Researcher: The target is a class I SAM-dependent methyltransferase from Methylobacterium.

Target sequence: MDEETARLVRGSSPESMDVCEISGDAWNDFAEWKSYTSKAYPDFDVCNDPFEQKYDLIVAEQVFEHVRYPWRAAKNMFDGLKEGGYALITTPFIFHIHPTPLDCWRWTPQGMGFMLEDSGFKPENIVTGGWGNYECFLQHAIDQSHAPAVAEHHPMTNHGHIPQMVWGYARKV

Starting antibody Fv, numbered sequentially along each chain: VH: EVQLVQSGAEVKKPGASVKVSCKASGFDSNQPLVHWVRQRPGQGLEWIGWISLLSGKTMFDPKFQGKARITVDASISTAYLELSRLRSDDTAVYYCSRVVMRYWGQGTLVTVSS VL: AVVMTQTPLSLPVTLGQPASISCKSSQSLVALIGLSKLNWFQQRPGQSPKRLIYLTSIRSSGVPDRFSGSGSGTDFTLKISRVEAEDLGVYYCWQGLYSPPTFGQGTKLEIK

Structure prediction before any mutation:
């Protein structure tokens, strides 16, 4: 990663960014944001409720497996972004069924990429990937654990064809 | 004025417990995590855990799980670190920190000796 | 847990000269939205830590321009362009991406 990426384009320092997180608060402590808003069901339904303002970053961690209409949710997030803003989505892939209250979807990186493209993001501004490895896969199959990072003699290697988690990161341009 | 003021130094015997306080003033609620960090004599910084003032959730380094407890009393803007079953190697300065670890308390020395 | 390794552990300096401290992580600190969650703290003798830099390169308010941070992946650097007497103390890197968050072991900046 080069220094140019780390600076964020054109006045995009964290202290100038309006951030919204869907159904979580993990990103509040990531930076000193200009503003930070957390929105959650039932007070906010990402599938159906328009955002009250535009944001520089909208984050949905472990949300999209739980919504009935994920393409609507992704389109809504795209519409909720300022020009130059970012969407970040994470979802499980190799993971047990966990209703809260629904559990509808398992996503591959390619599938997430198509959903983001269908929502209005240009393909060149979409990055998707996965996190997981054979050791994490086997441990989850045994005891339904989240795949732990293990000791240094078992390096934390990412094996892209067996992810436990899938992520997507897209910029609106 | 933004500040974190911690309770005073404590001397404890092995096996005892201690509760260190961290009172916040001048903060808004937009930055919810309160971190706890210790520094043993002549050593570096060790992260202990955090509590979210919004959700009440906590997270700990595994080596402090079951030994440390973090709580908050929102009515007086105060977070607490409680350590149980103290050992001599728990002797350290204990710090609280907020706002992406920008602000730090003055530290609380806890001495555990027989 | 992710191990943060600082070099050097002790850095003798001459006032007015540059200084550079390396911090290497055992796991890539994957950038999120172009930002790696890697912070630098300064601890002067007898004082609490002070956040100098967060997210690799963002200086905290009130931190002089002579401090800069850079890096990505596993390799990160804190630079002081011209060391002043008030800069003496111990410097720590810290990663907040992986649980548990972890500090480096510290680098003591001292007069040669």
């Amino acid at each position: 990663m080069d220094e140019e990426t780390a600076r964020l384009v054109r006045g995009s320092s964290p202290e100038s960014m309006d951030v919204c997180e869907i159904s979580g608060d993990a990103w509040n402590d990531f930076a000193e944001w200009k503003s930070y808003t957390s929105k959650a069901y039932p007070d906010f339904d990402v599938c159906n409720d328009p955002f009250e303002q535009k944001y520089d970053l909208i984050v949905a961690e472990q949300v999209f497996e739980h919504v009935r209409y994920p393409w609507r949710a992704a389109k809504n997030m795209f519409d909720g972004l300022k020009e130059g803003g970012y969407a970040l989505i994470t979802t499980p892939f190799i993971f047990h069924i966990h209703p809260t209250p629904l559990d509808c979807w398992r996503w591959t990186p390619q599938g997430m990429g198509f959903m983001l493209e269908d929502s209005g993001f240009k393909p060149e501004n979409i990055v998707t990937g996965g996190w997981g490895n054979y050791e994490c896969f086997l441990q989850h199959a045994i005891d339904q654990s989240h795949a732990p990072a293990v000791a240094e003699h078992h390096p934390m290697t990412n094996h892209g064809h067996i992810p436990q988690m899938v992520w997507g990161y897209a910029r609106k341009v | 004025e933004v500040q974190l003021v911690q309770s005073g130094a404590e001397v404890k015997k092995p096996g005892a417990s201690v509760k260190v306080s961290c009172k916040a003033s001048g903060f808004d609620s937009n930055q919810p995590l309160v971190h706890w960090v210790r520094q043993r004599p002549g050593q570096g910084l060790e992260w202990i855990g955090w509590i979210s003032l919004l959700s009440g959730k906590t997270m700990f380094d595994p080596k402090f799980q079951g030994k440390a407890r973090i709580t908050v009393d929102a009515s007086i803007s105060t977070a607490y670190l409680e350590l149980s079953r103290l050992r001599s190697d728990d002797t350290a300065v204990y710090y609280c920190s907020r706002v992406v670890m920008r602000y730090w308390g003055q530290g609380t020395l806890v001495t555990v000796s027989s | 847990a992710v191990v943060m390794t600082q070099t050097p552990l002790s850095l003798p300096v001459t006032l007015g000269q540059p200084a550079s401290i390396s911090c290497k992580s055992s796991q890539s600190l994957v950038a999120l939205i172009g930002l790696s969650k890697l912070n630098w703290f300064q601890q002067r003798p007898g004082q609490s830590p002070k956040r100098l830099i967060y997210l690799t390169s963002i200086r905290s308010s009130g931190v002089p321009d002579r401090f800069s941070g850079s890096g990505s992946g596993t390799d990160f650097t804190l630079k002081i362009s011209r060391v002043e007497a008030e800069d003496l103390g111990v410097y720590y890197c810290w990663q907040g991406l992986y649980s548990p968050p972890t500090f480096g072991q510290g680098t003591k900046l001292e007069i040669k």

Modeller: All the structures and binding outcomes we discuss are computed predictions, not measurements.

Researcher: What does L:Tyr54Val do, in the framework of the antibody's light chain?

Modeller: Predicted affinity is far lower, so the starting design remains the parent. The tyrosine hydrogen-bonds to the target's Glu15 and rests against its Ala31 and Glu32. Valine lacks both the reach and the hydroxyl, which may explain the loss, though this candidate cannot be placed reliably enough to describe its contacts.

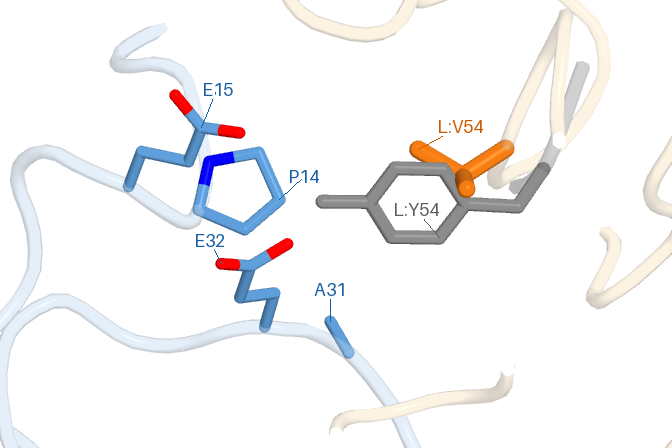
L:Tyr54Val, with the old side chain in gray, the new one in orange, and target residues Pro14, Glu15, Ala31 and Glu32 in blue. Throughout, dashed lines are the polar contacts of just the one model drawn; the description keeps to bonds found in a majority of the models.

Researcher: What about H:Gln31Arg + H:Leu33Ile + L:Ile33Leu, in the first CDR loops of the heavy and light chains?

Modeller: The modelled interface improves, and this candidate becomes the parent. Where H:Gln31 only grazes the target, arginine packs against its Glu32 and hydrogen-bonds to its Trp33 backbone. A long, positive side chain plausibly suits this acidic loop. H:Ile33 keeps the contact with target Asp29. L:Leu33 gives up a backbone hydrogen bond to target Tyr169 but still touches it, and reaches the target's hydrophobic Val9, Trp27 and Leu57. H:Val100 also gains contact with target Phe30. This comparison alone cannot divide the credit among the substitutions.

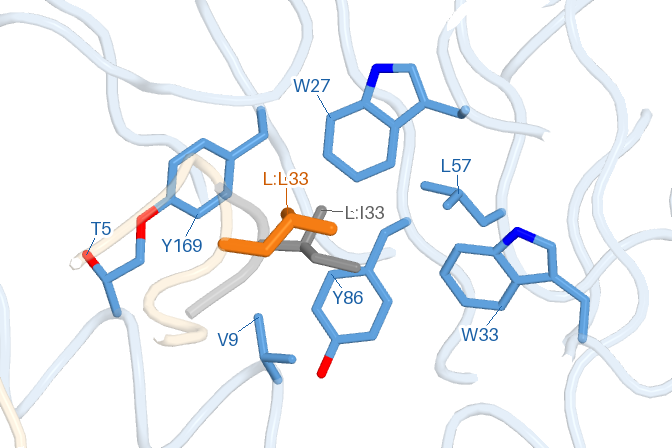
L:Ile33Leu, with target residues including Val9, Trp27, Leu57 and Tyr169.

Researcher: How does L:Tyr98Lys fare in CDR-L3?

Modeller: Predicted affinity is about the same, and the parent stays. Tyrosine lies against the target's His154 and hydrogen-bonds to it, whereas lysine finds no lasting partner. That contact therefore seems to contribute little.

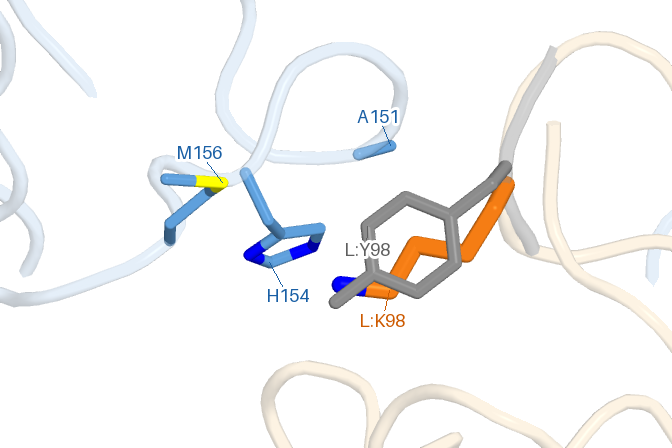
L:Tyr98Lys, with target residues Ala151, His154 and Met156.

Researcher: And H:Arg31Gln, which restores the original residue in CDR-H1?

Modeller: It is expected to reduce affinity, so arginine stays. Glutamine only brushes the target's Trp33, losing the hydrogen bond to that backbone and the packing against target Glu32. A new contact between L:Leu33 and target Leu88 does not compensate. Because this substitution comes alone, it supports a contribution from H:Arg31 to the earlier gain.

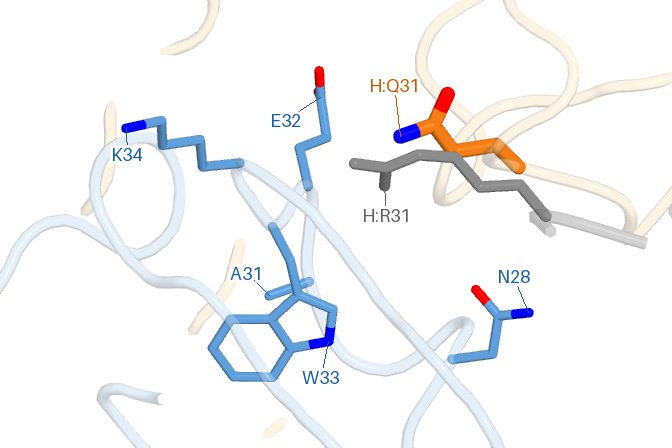
H:Arg31Gln, with target residues Asn28, Ala31, Glu32, Trp33 and Lys34.

Researcher: What happens with L:Lys37Gln in CDR-L1?

Modeller: Predicted affinity is higher, making this the new parent. Lysine hydrogen-bonds to the backbone of the target's Asp29 and Phe30, while glutamine retains only the packing against Phe30. Nearby, L:Leu32 gains contacts with target Phe30, Trp33 and Leu57 and leaves Leu88, and L:Leu33 stops packing against target Tyr169. A neutral side chain may be cheaper to bury here, or may let the loop settle better against the hydrophobic surface.

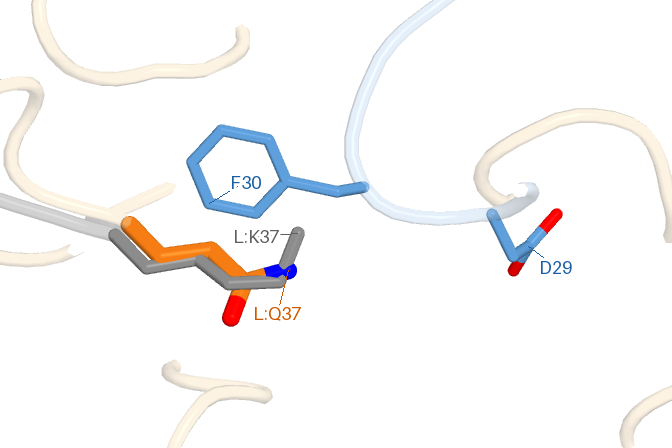
L:Lys37Gln, with target residues Asp29 and Phe30.

Researcher: In the same loop, what is the effect of L:Val30Leu?

Modeller: The modelled interface deteriorates, and valine is kept. Neither residue touches the target consistently. However, L:Leu33 loses contact with target Trp33, and L:Tyr54 loses its hydrogen bond to the backbone of target Glu32. The cost appears indirect, perhaps arising from a change in loop shape.

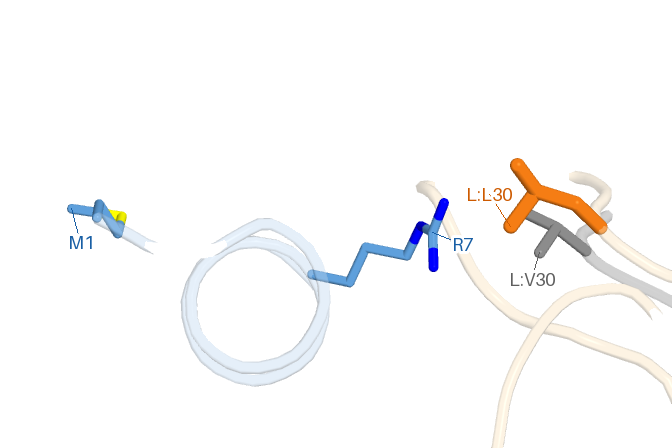
L:Val30Leu, with target residues Met1 and Arg7.

Researcher: What about H:Arg102Gln + L:Gln27Lys + L:Ser99Arg, across CDR-H3, CDR-L1 and CDR-L3?

Modeller: Together they are expected to reduce affinity sharply, so none is carried forward. In the parent, H:Arg102 forms a salt bridge with target Glu32, L:Gln27 rests on target Met156, and L:Ser99 skims target Glu152. The candidate has no dependable binding geometry to compare. Removing the salt bridge or adding positive charges to the light chain could matter, but their effects cannot be separated.

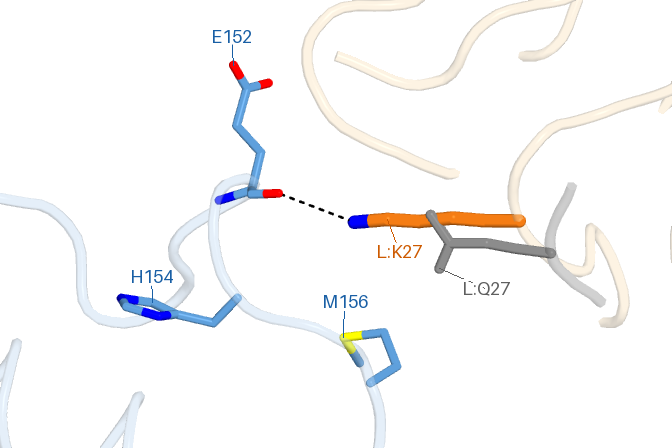
L:Gln27Lys, with target residues Glu152, His154 and Met156.

Researcher: And H:Arg102Lys + L:Leu33Ser + L:Tyr98Ser, in those same loops?

Modeller: Predicted affinity is much lower, and the parent stands. H:Lys102 preserves the salt bridge with target Glu32, and light-chain position 98 makes only glancing contact either way. L:Leu33 packs against the target's Val9, Met17, Trp33 and Tyr86, with a backbone hydrogen bond to its Tyr169, but serine contacts only its Trp27. The antibody shifts, and L:Leu32 loses target Trp27, Phe30 and Trp33. A small polar residue in a hydrophobic patch is a plausible cause, although it is not tested alone.

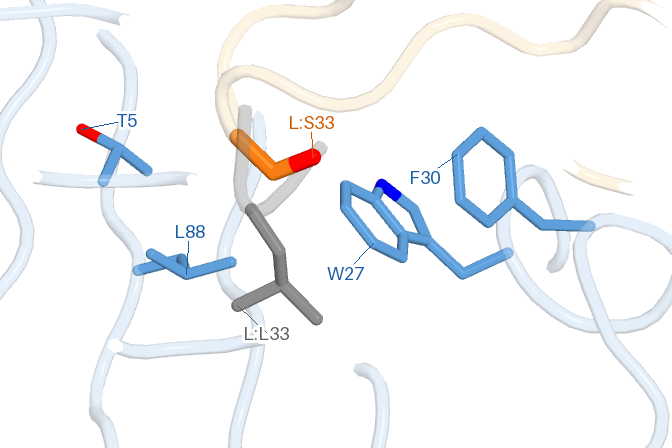
L:Leu33Ser, with the old binder overlaid on the new pose and target residues Thr5, Trp27, Phe30 and Leu88.

Researcher: What does H:Pro32Tyr do in CDR-H1?

Modeller: It is expected to enhance affinity, and the candidate becomes the parent. Proline hardly reaches the target's Asp25 and Asn28. Tyrosine packs against target Asn28 and Tyr36 and makes a backbone hydrogen bond to Asn28. Its broad ring and less constrained backbone may both help. Elsewhere, H:Leu54 gains contact with target Asp25, while H:Val100 loses target Glu32.

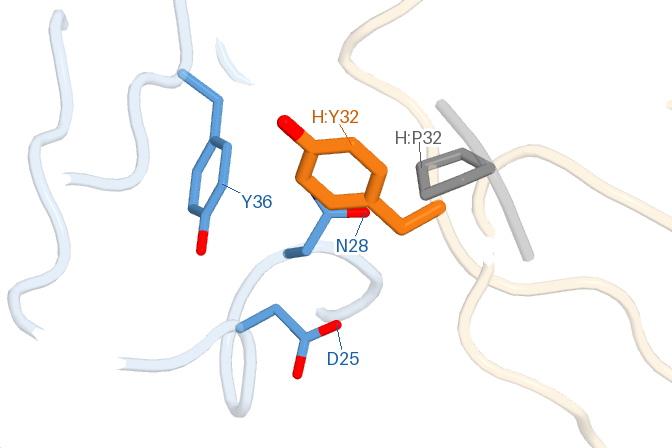
H:Pro32Tyr, with target residues Asp25, Asn28 and Tyr36.

Researcher: How about H:Leu54Tyr + L:Leu55Phe + L:Ser99Val, in CDR-H2, CDR-L2 and CDR-L3?

Modeller: The modelled interface deteriorates, leaving the parent in place. H:Tyr54 keeps contact with target Asp25, adds Gly24 and Ser38, and hydrogen-bonds to that serine. L:Phe55 covers target Phe30 and Ala31 just as leucine does, and L:Val99 loses a marginal contact with target Glu152. The antibody also moves, losing the packing of H:Arg31, H:Val100 and L:Gln27 on target Glu32, Phe30 and Met156, respectively. The added bulk may gain local contacts at the expense of the overall fit, but no single substitution can be blamed.

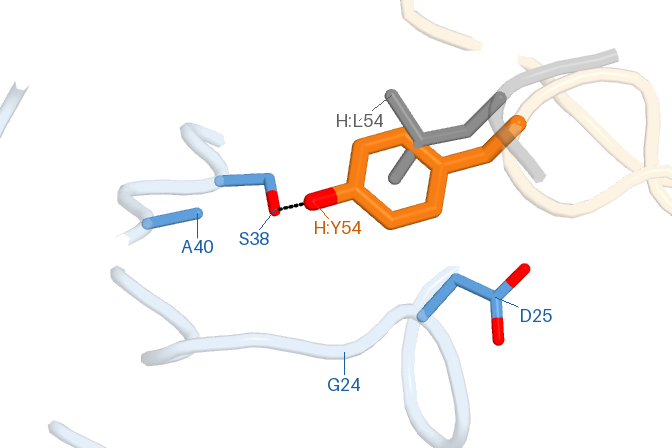
H:Leu54Tyr, with target residues Gly24, Asp25, Ser38 and Ala40.

Researcher: What follows from H:Ile33Thr in CDR-H1?

Modeller: Predicted affinity is lower, so isoleucine remains. Threonine still packs against target Asp29 and adds a backbone hydrogen bond to it, but its neighbours rearrange. H:Asn30 loses hydrogen bonds to target Asn28 and Tyr36, and H:Arg31 turns to those residues and away from target Glu32. Isoleucine may hold the loop in a more favorable arrangement.

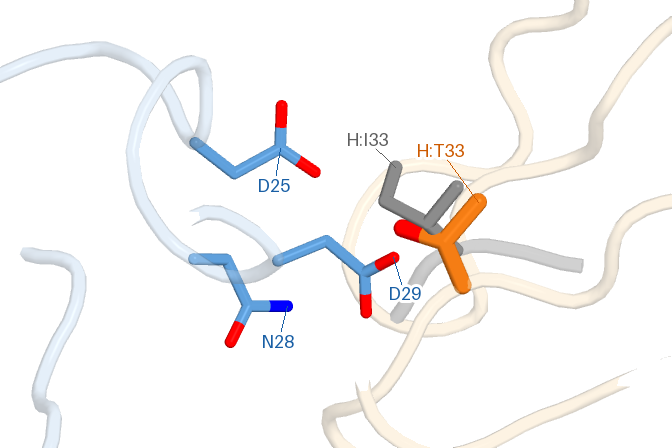
H:Ile33Thr, with target residues Asp25, Asn28 and Asp29.

Researcher: And H:Arg102Asn by itself, in CDR-H3?

Modeller: Predicted affinity is essentially unchanged, and the parent keeps arginine. A hydrogen bond replaces the salt bridge with target Glu32, and L:Gln27 loses contact with target Met156. Positive charge thus seems dispensable here, so its removal alone is unlikely to explain the large loss in the candidate containing H:Arg102Gln.

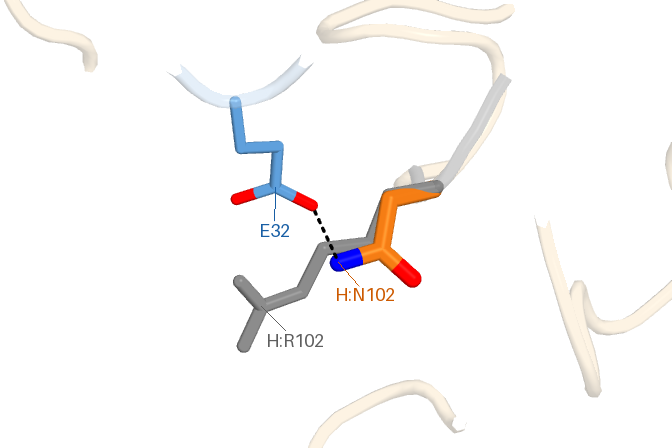
H:Arg102Asn, with target residue Glu32.

Researcher: How does H:Ser52Thr fare in CDR-H2?

Modeller: This substitution is expected to reduce affinity and is not kept. Both residues hydrogen-bond to target Asp25, and threonine also packs against it, while H:Val100 regains target Glu32. These contacts do not explain the decline.

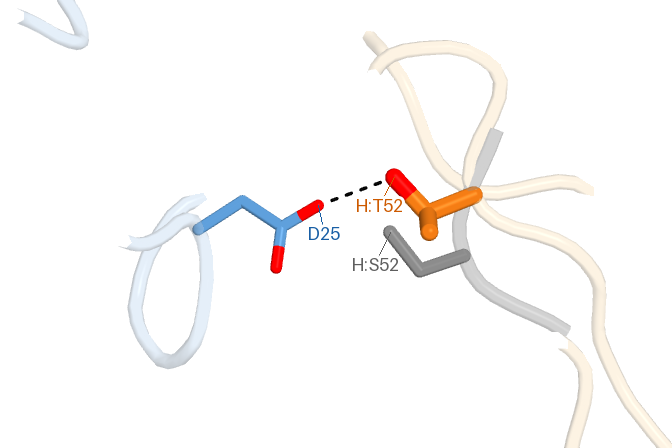
H:Ser52Thr, with target residue Asp25.

Researcher: What about L:Leu33Ile, restoring the starting residue in CDR-L1?

Modeller: The modelled interface is about as good as before, and leucine stays. Isoleucine keeps target Val9 but trades Met17, Trp33, Tyr86 and the hydrogen bond to Tyr169 for packing against Trp27, Phe30 and Tyr169. Meanwhile, L:Leu32 leaves target Trp27, Phe30 and Trp33 and picks up Trp167. The patch apparently accommodates either branched hydrophobic residue.

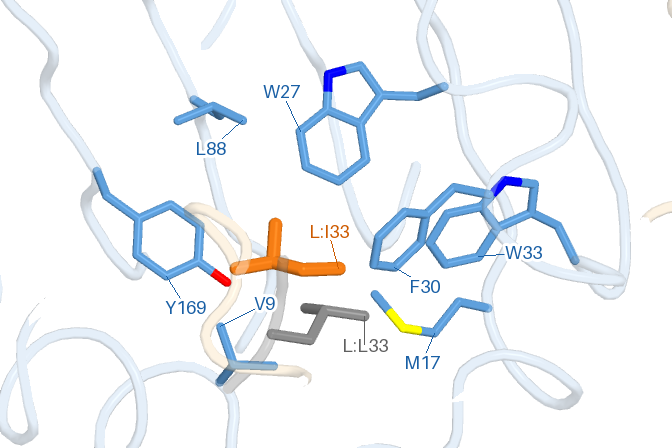
L:Leu33Ile, with target residues including Val9, Met17, Trp27, Phe30, Trp33 and Tyr169.

Researcher: Which design is best overall?

Modeller: The current parent, carrying H:Gln31Arg + H:Pro32Tyr + H:Leu33Ile + L:Ile33Leu + L:Lys37Gln. Its predicted affinity is far higher than the starting design's, and its interface is modelled with confidence.

Final sequence: VH: EVQLVQSGAEVKKPGASVKVSCKASGFDSNRYIVHWVRQRPGQGLEWIGWISLLSGKTMFDPKFQGKARITVDASISTAYLELSRLRSDDTAVYYCSRVVMRYWGQGTLVTVSS VL: AVVMTQTPLSLPVTLGQPASISCKSSQSLVALLGLSQLNWFQQRPGQSPKRLIYLTSIRSSGVPDRFSGSGSGTDFTLKISRVEAEDLGVYYCWQGLYSPPTFGQGTKLEIK

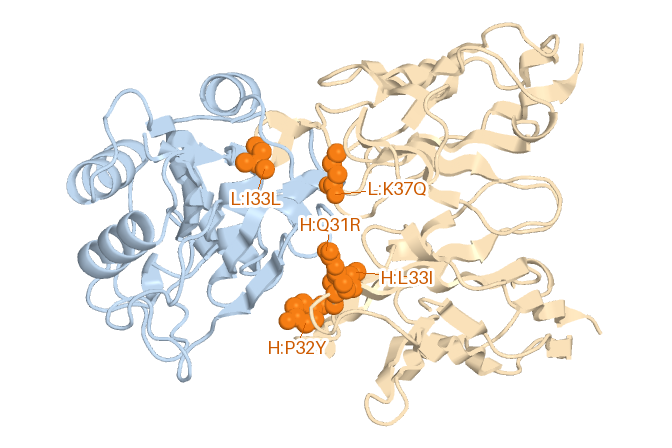
The whole final complex, with the target in pale blue, the binder in pale orange, and side chains that differ from the start as orange spheres.

Researcher: What does this target want from a binder?

Modeller: The predictions favor close packing and backbone hydrogen bonds along the target's acidic loop, from Asp25 to Trp33. Single substitutions support H:Arg31 over glutamine, H:Tyr32 over proline, H:Ile33 and the small H:Ser52 over threonine, and neutral L:Gln37 over lysine. They strongly favor aromatic L:Tyr54 over valine beside target Glu15 and Glu32, whereas heavy-chain position 102 accepts either arginine or asparagine.

On the neighbouring hydrophobic patch, they favor leucine or isoleucine at light-chain position 33, alongside L:Leu32. They argue against enlarging L:Val30 to leucine. Less certainly, since these changes come in combinations, they also disfavor serine in that patch, extra positive charge at light-chain positions 27 and 99, and aromatic replacements for H:Leu54 and L:Leu55. A new contact seems worthwhile only when the surrounding interface still fits well.